Researcher: A phenylalanine on a helix marks the site on this target, a ubiquitin-like domain-containing protein from Caenorhabditis auriculariae.

The target sequence is: MEISLILTLHDQGGVSHCQKPVTFPDETTIKELSKAINSFWSIHENYQELYHKGKQIISLKSTLRQLHFKDDDVIVVKHAALKCWVNFLSHCDVVNDTKADRNDRKASAYLAIDLSAQLESSKFLLAYADFGTTWVQKRGQALRLIDRLLPAFKESAKAFFASLDPESTVEFEPKTVGIMSGTIAKVNDAELQIKIVVEAYILRLILGITDLNSGNFWC

The starting minibinder, 67 residues long, is: SSFSYMNSEPFKSFLLSLMKTFLRILKAKGKISFEESEKILNEAKEALEKGDIDKAISMLKEAYKML

In silico complex, binder last:
């Protein structure tokens, strides 16, 4: 006996992005349905979240008959990377907020780029092709912020590498030495004191480029 | 006891943070893959754990050239 179903691909807001009417034997397993969904929408089986009447379908071995599907029943399909899409857009909002803290904007730009790569590797944009223009635009905004800040970062890193040369004469702020006073007190070598001060100076210049606020940004 | 500041935990932590930042920029610009980035990061961690600071700095300089 065959069952006619409506597959609906939902976006992050629970709105139908596209639909596909399908017909299957009632002995069809959820695993087989998952393979068909991958064929239709390029969503690898590991990225599929399937719902029937608001309840997530867990068992891949269950058949449509065992799950009591009826003609014209709807199966909601979501891409697991929708969470990455939401987080990507959220970080892009911070990137574009000129009133936000500069270090937060920088951190969000790096996070947005990492999330954009995850969206690409999961083939998210193959299923949600209409999001492609937004992905390109928002990723580009994050990259432009990174590129604007890159020259100053490269100069700081170059100065740090130069400071590792034993013959370095790089001048340093005296108050930075106090931060490392416990270590410096044990070392009488003036060259080593200079290296400690250079390290502290470089660390202050690049502090906002590290994984600040980082606990959850790798979703 | 005295030891070189370059073997201190704060300095090693700084080098690792710097490498993470370089690798993020390189990934963002499409110059390395995620897998390549993870390999480089793990190698740098191992060098720092062994106290091979010269190797860690050499790896940082190579990543810097790619920026």

How do they meet?

Modeller: That residue, target Phe153, lies against binder Leu18, Thr21, Phe22 and Ile25 on helix 2, while binder helix 4 covers target Lys154 and Phe161. Nothing here is measured in a lab; every structure and effect is a computed prediction.

Researcher: Does the variant with M6S and F22Y hold the target more tightly?

Modeller: Seemingly not; its predicted grip loosens sharply. Binder Met6 in helix 1 only grazes target Leu164, whereas Phe22 nestles among target Phe153, Ala157 and Phe161. The variant cannot be placed reliably, and neither mutation can be blamed alone. The starting design remains the current lead.

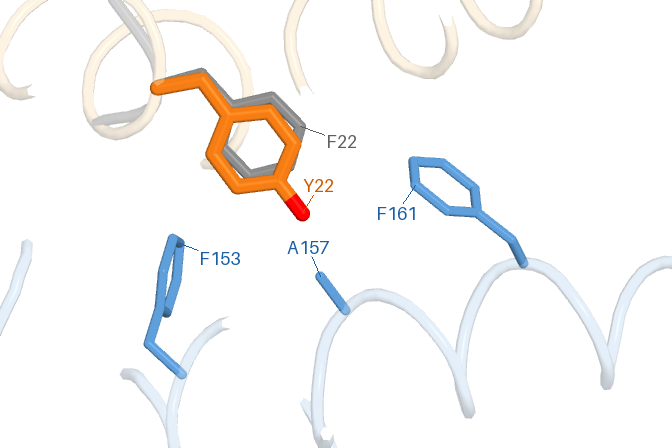
F22Y laid onto the earlier pose, with the old side chain gray, the new one orange, and target Phe153, Ala157 and Phe161 blue. In every panel, a dashed line is a polar contact in that particular model; only those that persist from model to model count as bonds in the text.

Researcher: Does Y5F, in helix 1, favour binding or disfavour it?

Modeller: Neither, the prediction suggests. Binder Tyr5 touches target Lys195 and hydrogen-bonds to its backbone. Phenylalanine lacks the hydroxyl and finds no lasting partner as the binder moves, so that bond seems dispensable. The current lead stands.

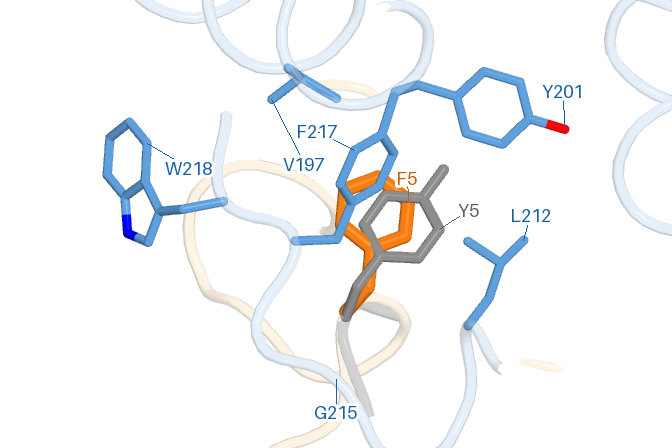
Y5F, with the old binder laid onto the new pose near target Val197, Tyr201 and Trp218.

Researcher: Is the binder improved by R24I, in helix 2?

Modeller: It appears so; predicted binding strengthens. Binder Arg24 forms a salt bridge with target Asp114, whereas Ile24 rests against Tyr110, Ile113 and Asp114. The binder resettles, bringing its Phe34 onto target Gln118 and Ser121. Nonpolar packing may suit this patch better than a charge pair. This variant becomes the current lead.

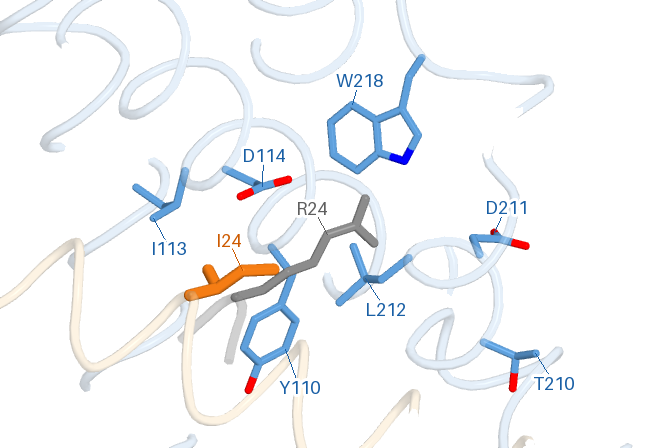
R24I beside target Tyr110, Ile113 and Asp114.

Researcher: Does K61S, in helix 4, make the binder stick better?

Modeller: No, modelled binding stays roughly where it was. Binder Lys61 leans on target Phe161, which the shorter serine hardly reaches. That contact seems to contribute little, and the mutation is not kept.

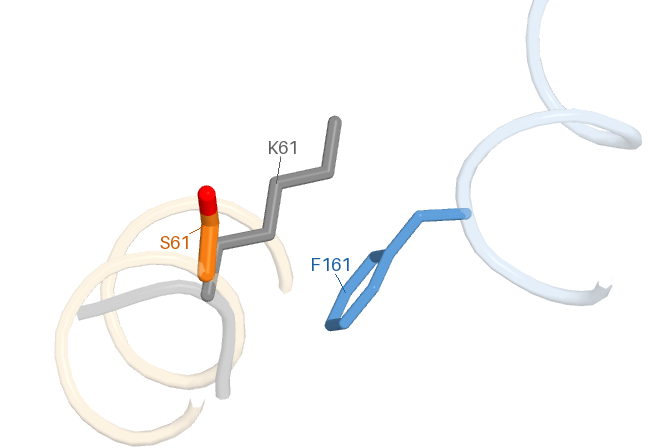
K61S beside target Phe161.

Researcher: Does the I25K variant hold on more tightly?

Modeller: Seemingly not; its computed grip is far looser. Binder Ile25, in helix 2, fits among target Tyr110, Leu150 and Phe153, and with lysine no dependable arrangement emerges. Burying a charge in that nonpolar patch is probably costly. Ile25 stays.

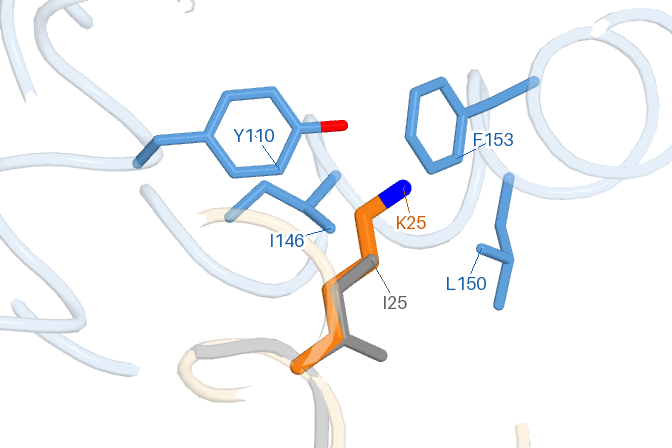
I25K laid onto the earlier pose, among target Tyr110, Ile146, Leu150 and Phe153.

Researcher: Does T21V favour binding or disfavour it?

Modeller: Neither, as predicted here. Binder Thr21, in helix 2, touches target Tyr110, Phe153 and Ile209. Similarly sized valine keeps both aromatic neighbours, suggesting that the hydroxyl matters little. The current lead is unchanged.

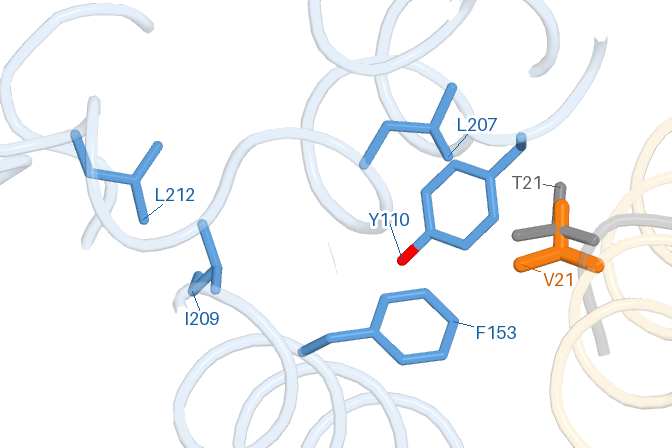
T21V near target Tyr110, Phe153 and Ile209.

Researcher: Is the binder improved by F22A?

Modeller: It appears not; predicted binding worsens. Alanine loses the ring's contacts with target Phe153, Ala157 and Phe161, and binder Tyr64 slips from target Lys154 and Lys158 toward Phe153. The ring probably both fills this hollow and helps position helix 4. Phe22 stays.

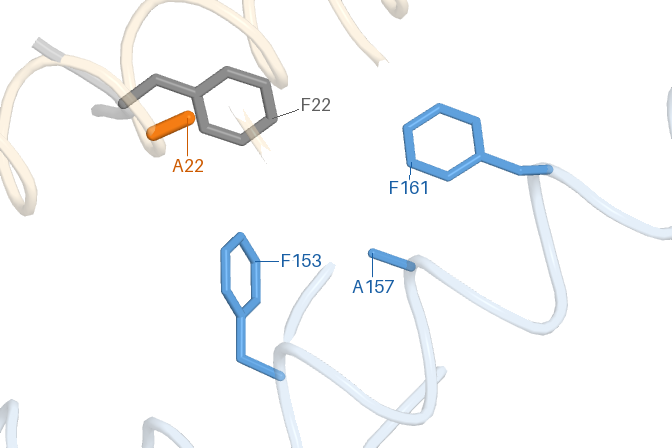
F22A facing target Phe153, Ala157 and Phe161.

Researcher: Does I24H make the binder stick better?

Modeller: No, it makes modelled binding worse. Histidine still touches target Tyr110 and Asp114, and hydrogen-bonds to the Tyr110 backbone, but trades Ile113 for Val187. Binder Lys27 loses its salt bridge to target Asp114, and binder Phe34 leaves Gln118 and Ser121. Isoleucine seems the better fit and is retained.

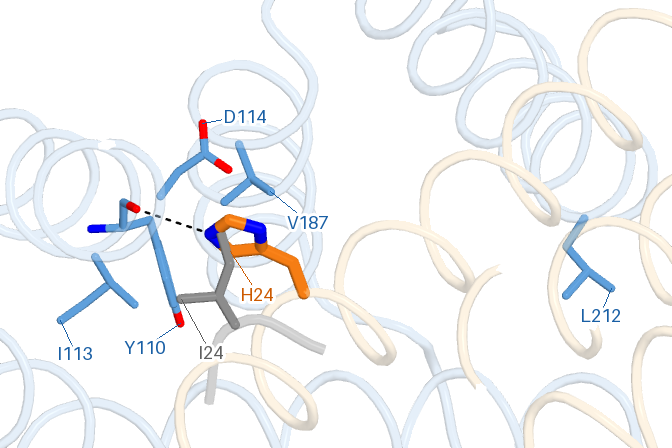
I24H beside target Tyr110, Ile113, Asp114 and Val187.

Researcher: Does the variant combining Y5F and K29H hold on more tightly?

Modeller: Seemingly yes; its predicted grip tightens. In helix 2, binder Lys29's salt bridge to target Asp147 becomes a histidine hydrogen bond. Binder Tyr5, by now against target Ile184, gives way to a phenylalanine without a consistent partner. Y5F alone is neutral in the starting design, which hints at K29H, but the background differs. Both mutations enter the current lead.

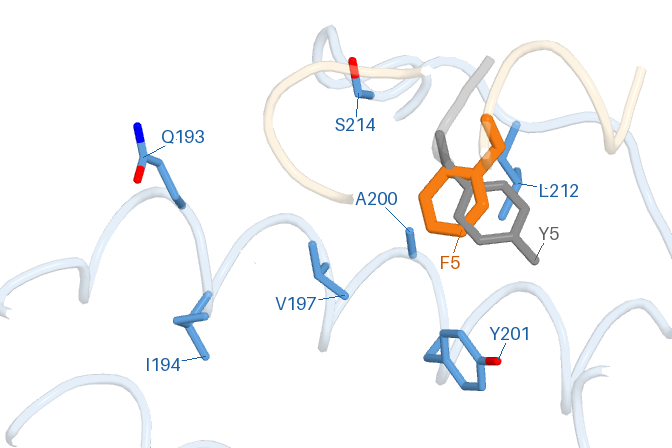
Y5F near target Val197, Ala200 and Tyr201.

Researcher: Does A28G, in helix 2, favour binding or disfavour it?

Modeller: It favours it in the prediction. Glycine keeps alanine's backbone hydrogen bond to target Arg139, and neighbouring binder His29 gains contact with target Leu143. Removing the methyl group may let this part of the helix settle closer. This variant is now the current lead.

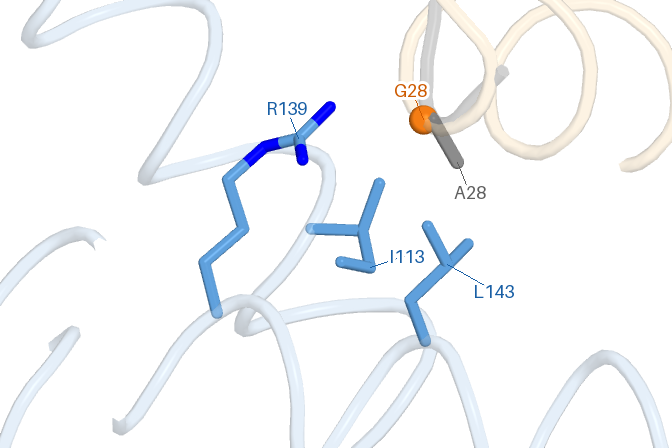
A28G near target Ile113, Arg139 and Leu143.

Researcher: Is the binder improved by S17N?

Modeller: It appears not; computed binding hardly changes. Binder Ser17, in helix 2, hydrogen-bonds to target Asn188. Asparagine lies against the same residue and bonds to it through the backbone, apparently an even exchange. Ser17 stays.

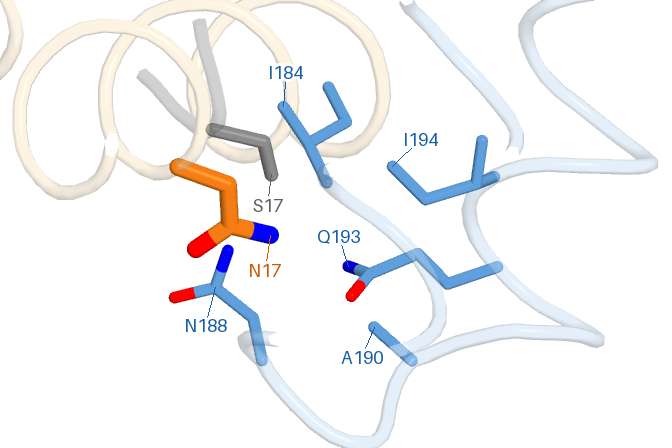
S17N near target Ile184, Asn188 and Gln193.

Researcher: Does K20R make the binder stick better?

Modeller: No, expected binding stays about level. Binder Lys20, in helix 2, just brushes target Asn188, and arginine holds nothing consistently. Binder Phe14 moves from target Ile184 and Val197 to Tyr201, Ile202 and Leu205, perhaps swapping comparable nonpolar surfaces. The current lead stands.

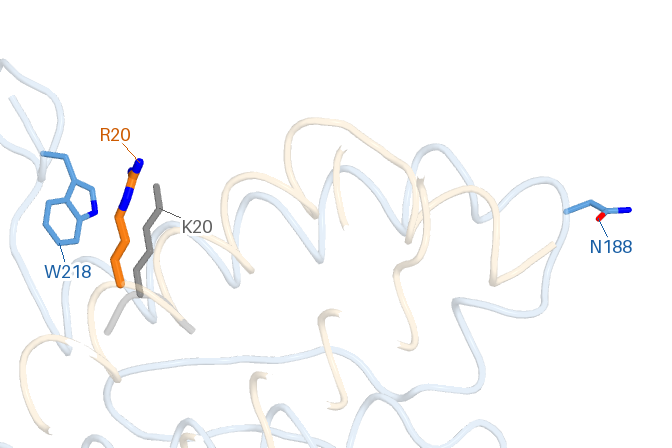
K20R with target Asn188 and Trp218.

Researcher: Does the variant with S2V and F3L, both in helix 1, hold on more tightly?

Modeller: Seemingly not; its predicted grip stays similar. Binder Ser2 touches target Trp218, while valine meets Arg204 instead. Neither residue at position 3 engages the target steadily. This end seems tolerant, and neither mutation is kept.

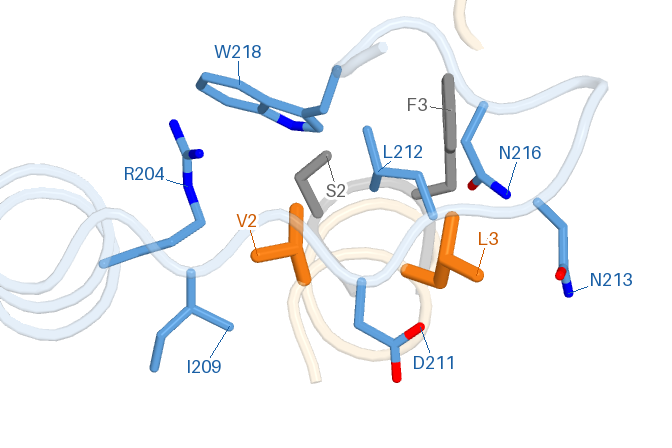
S2V and F3L, with the old binder laid onto the new pose near target Arg204 and Trp218.

Researcher: Does F3T together with F22Y favour binding or disfavour it?

Modeller: The pair is predicted to disfavour it. Binder position 3 still has no regular partner, while Tyr22 keeps target Phe153 and Ala157 but loses Phe161. Binder Phe14 also leaves target Ile184 and Val197. A hydroxyl may sit poorly in the nonpolar hollow, consistent with both F22Y variants, though neither isolates it. Both mutations are dropped.

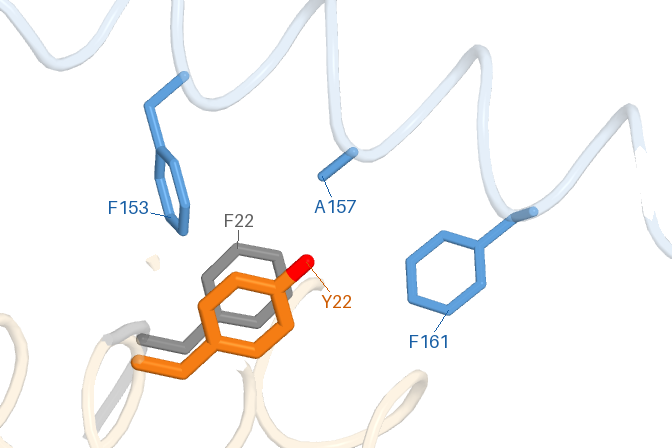
F22Y facing target Phe153, Ala157 and Phe161.

Researcher: Is the binder improved by E35L, in helix 3?

Modeller: It appears not; modelled binding is much the same. Binder Glu35 hydrogen-bonds to target Ser121, which leucine merely skims. The bond may be worth little because water competes for it. Glu35 stays.

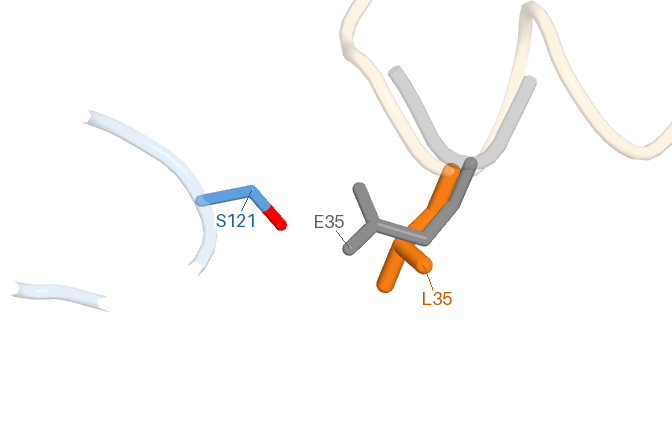
E35L beside target Ser121.

Researcher: Does E35Q make the binder stick better?

Modeller: No, predicted binding stays roughly where it was. Glutamine preserves the hydrogen bond to target Ser121 without the negative charge, so charge seems unimportant here too. The current lead is unchanged.

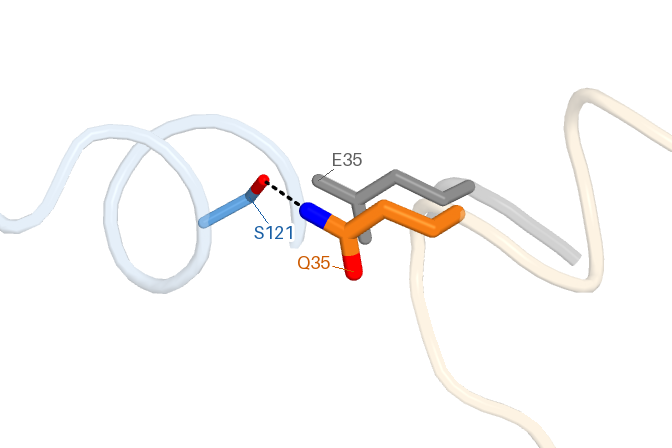
E35Q beside target Ser121.

Researcher: Which design comes out best overall?

Modeller: The one carrying Y5F, R24I, A28G and K29H. It is predicted to bind far better than the start, with a confidently modelled interface.

Its sequence is: SSFSFMNSEPFKSFLLSLMKTFLIILKGHGKISFEESEKILNEAKEALEKGDIDKAISMLKEAYKML

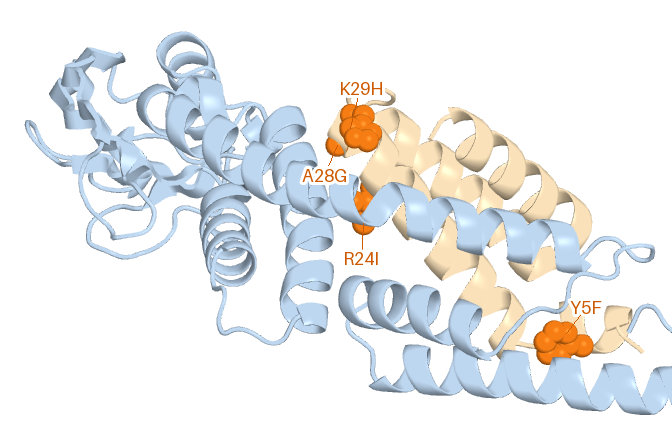
The whole final complex, with the target pale blue, the binder pale orange and side chains that differ from the start as orange spheres.

Researcher: What does this target want from a binder?

Modeller: The predictions favour a nonpolar face on binder helix 2: phenylalanine at 22 against target Phe153, Ala157 and Phe161, isoleucine at 25 against Tyr110, Leu150 and Phe153, and isoleucine at 24 against Tyr110 and Ile113. Binder Phe14, Leu18 and Tyr64 extend the contact surface, though no variant tests them. Near target Arg139, Leu143 and Asp147, the predictions favour glycine at binder position 28 and, less certainly, histidine at 29. The substitutions at binder positions 17, 20, 21, 35 and 61 make little computed difference. The predictions argue against lysine at 25, arginine or histidine at 24, and shrinking the ring at 22 or, probably, giving it a hydroxyl.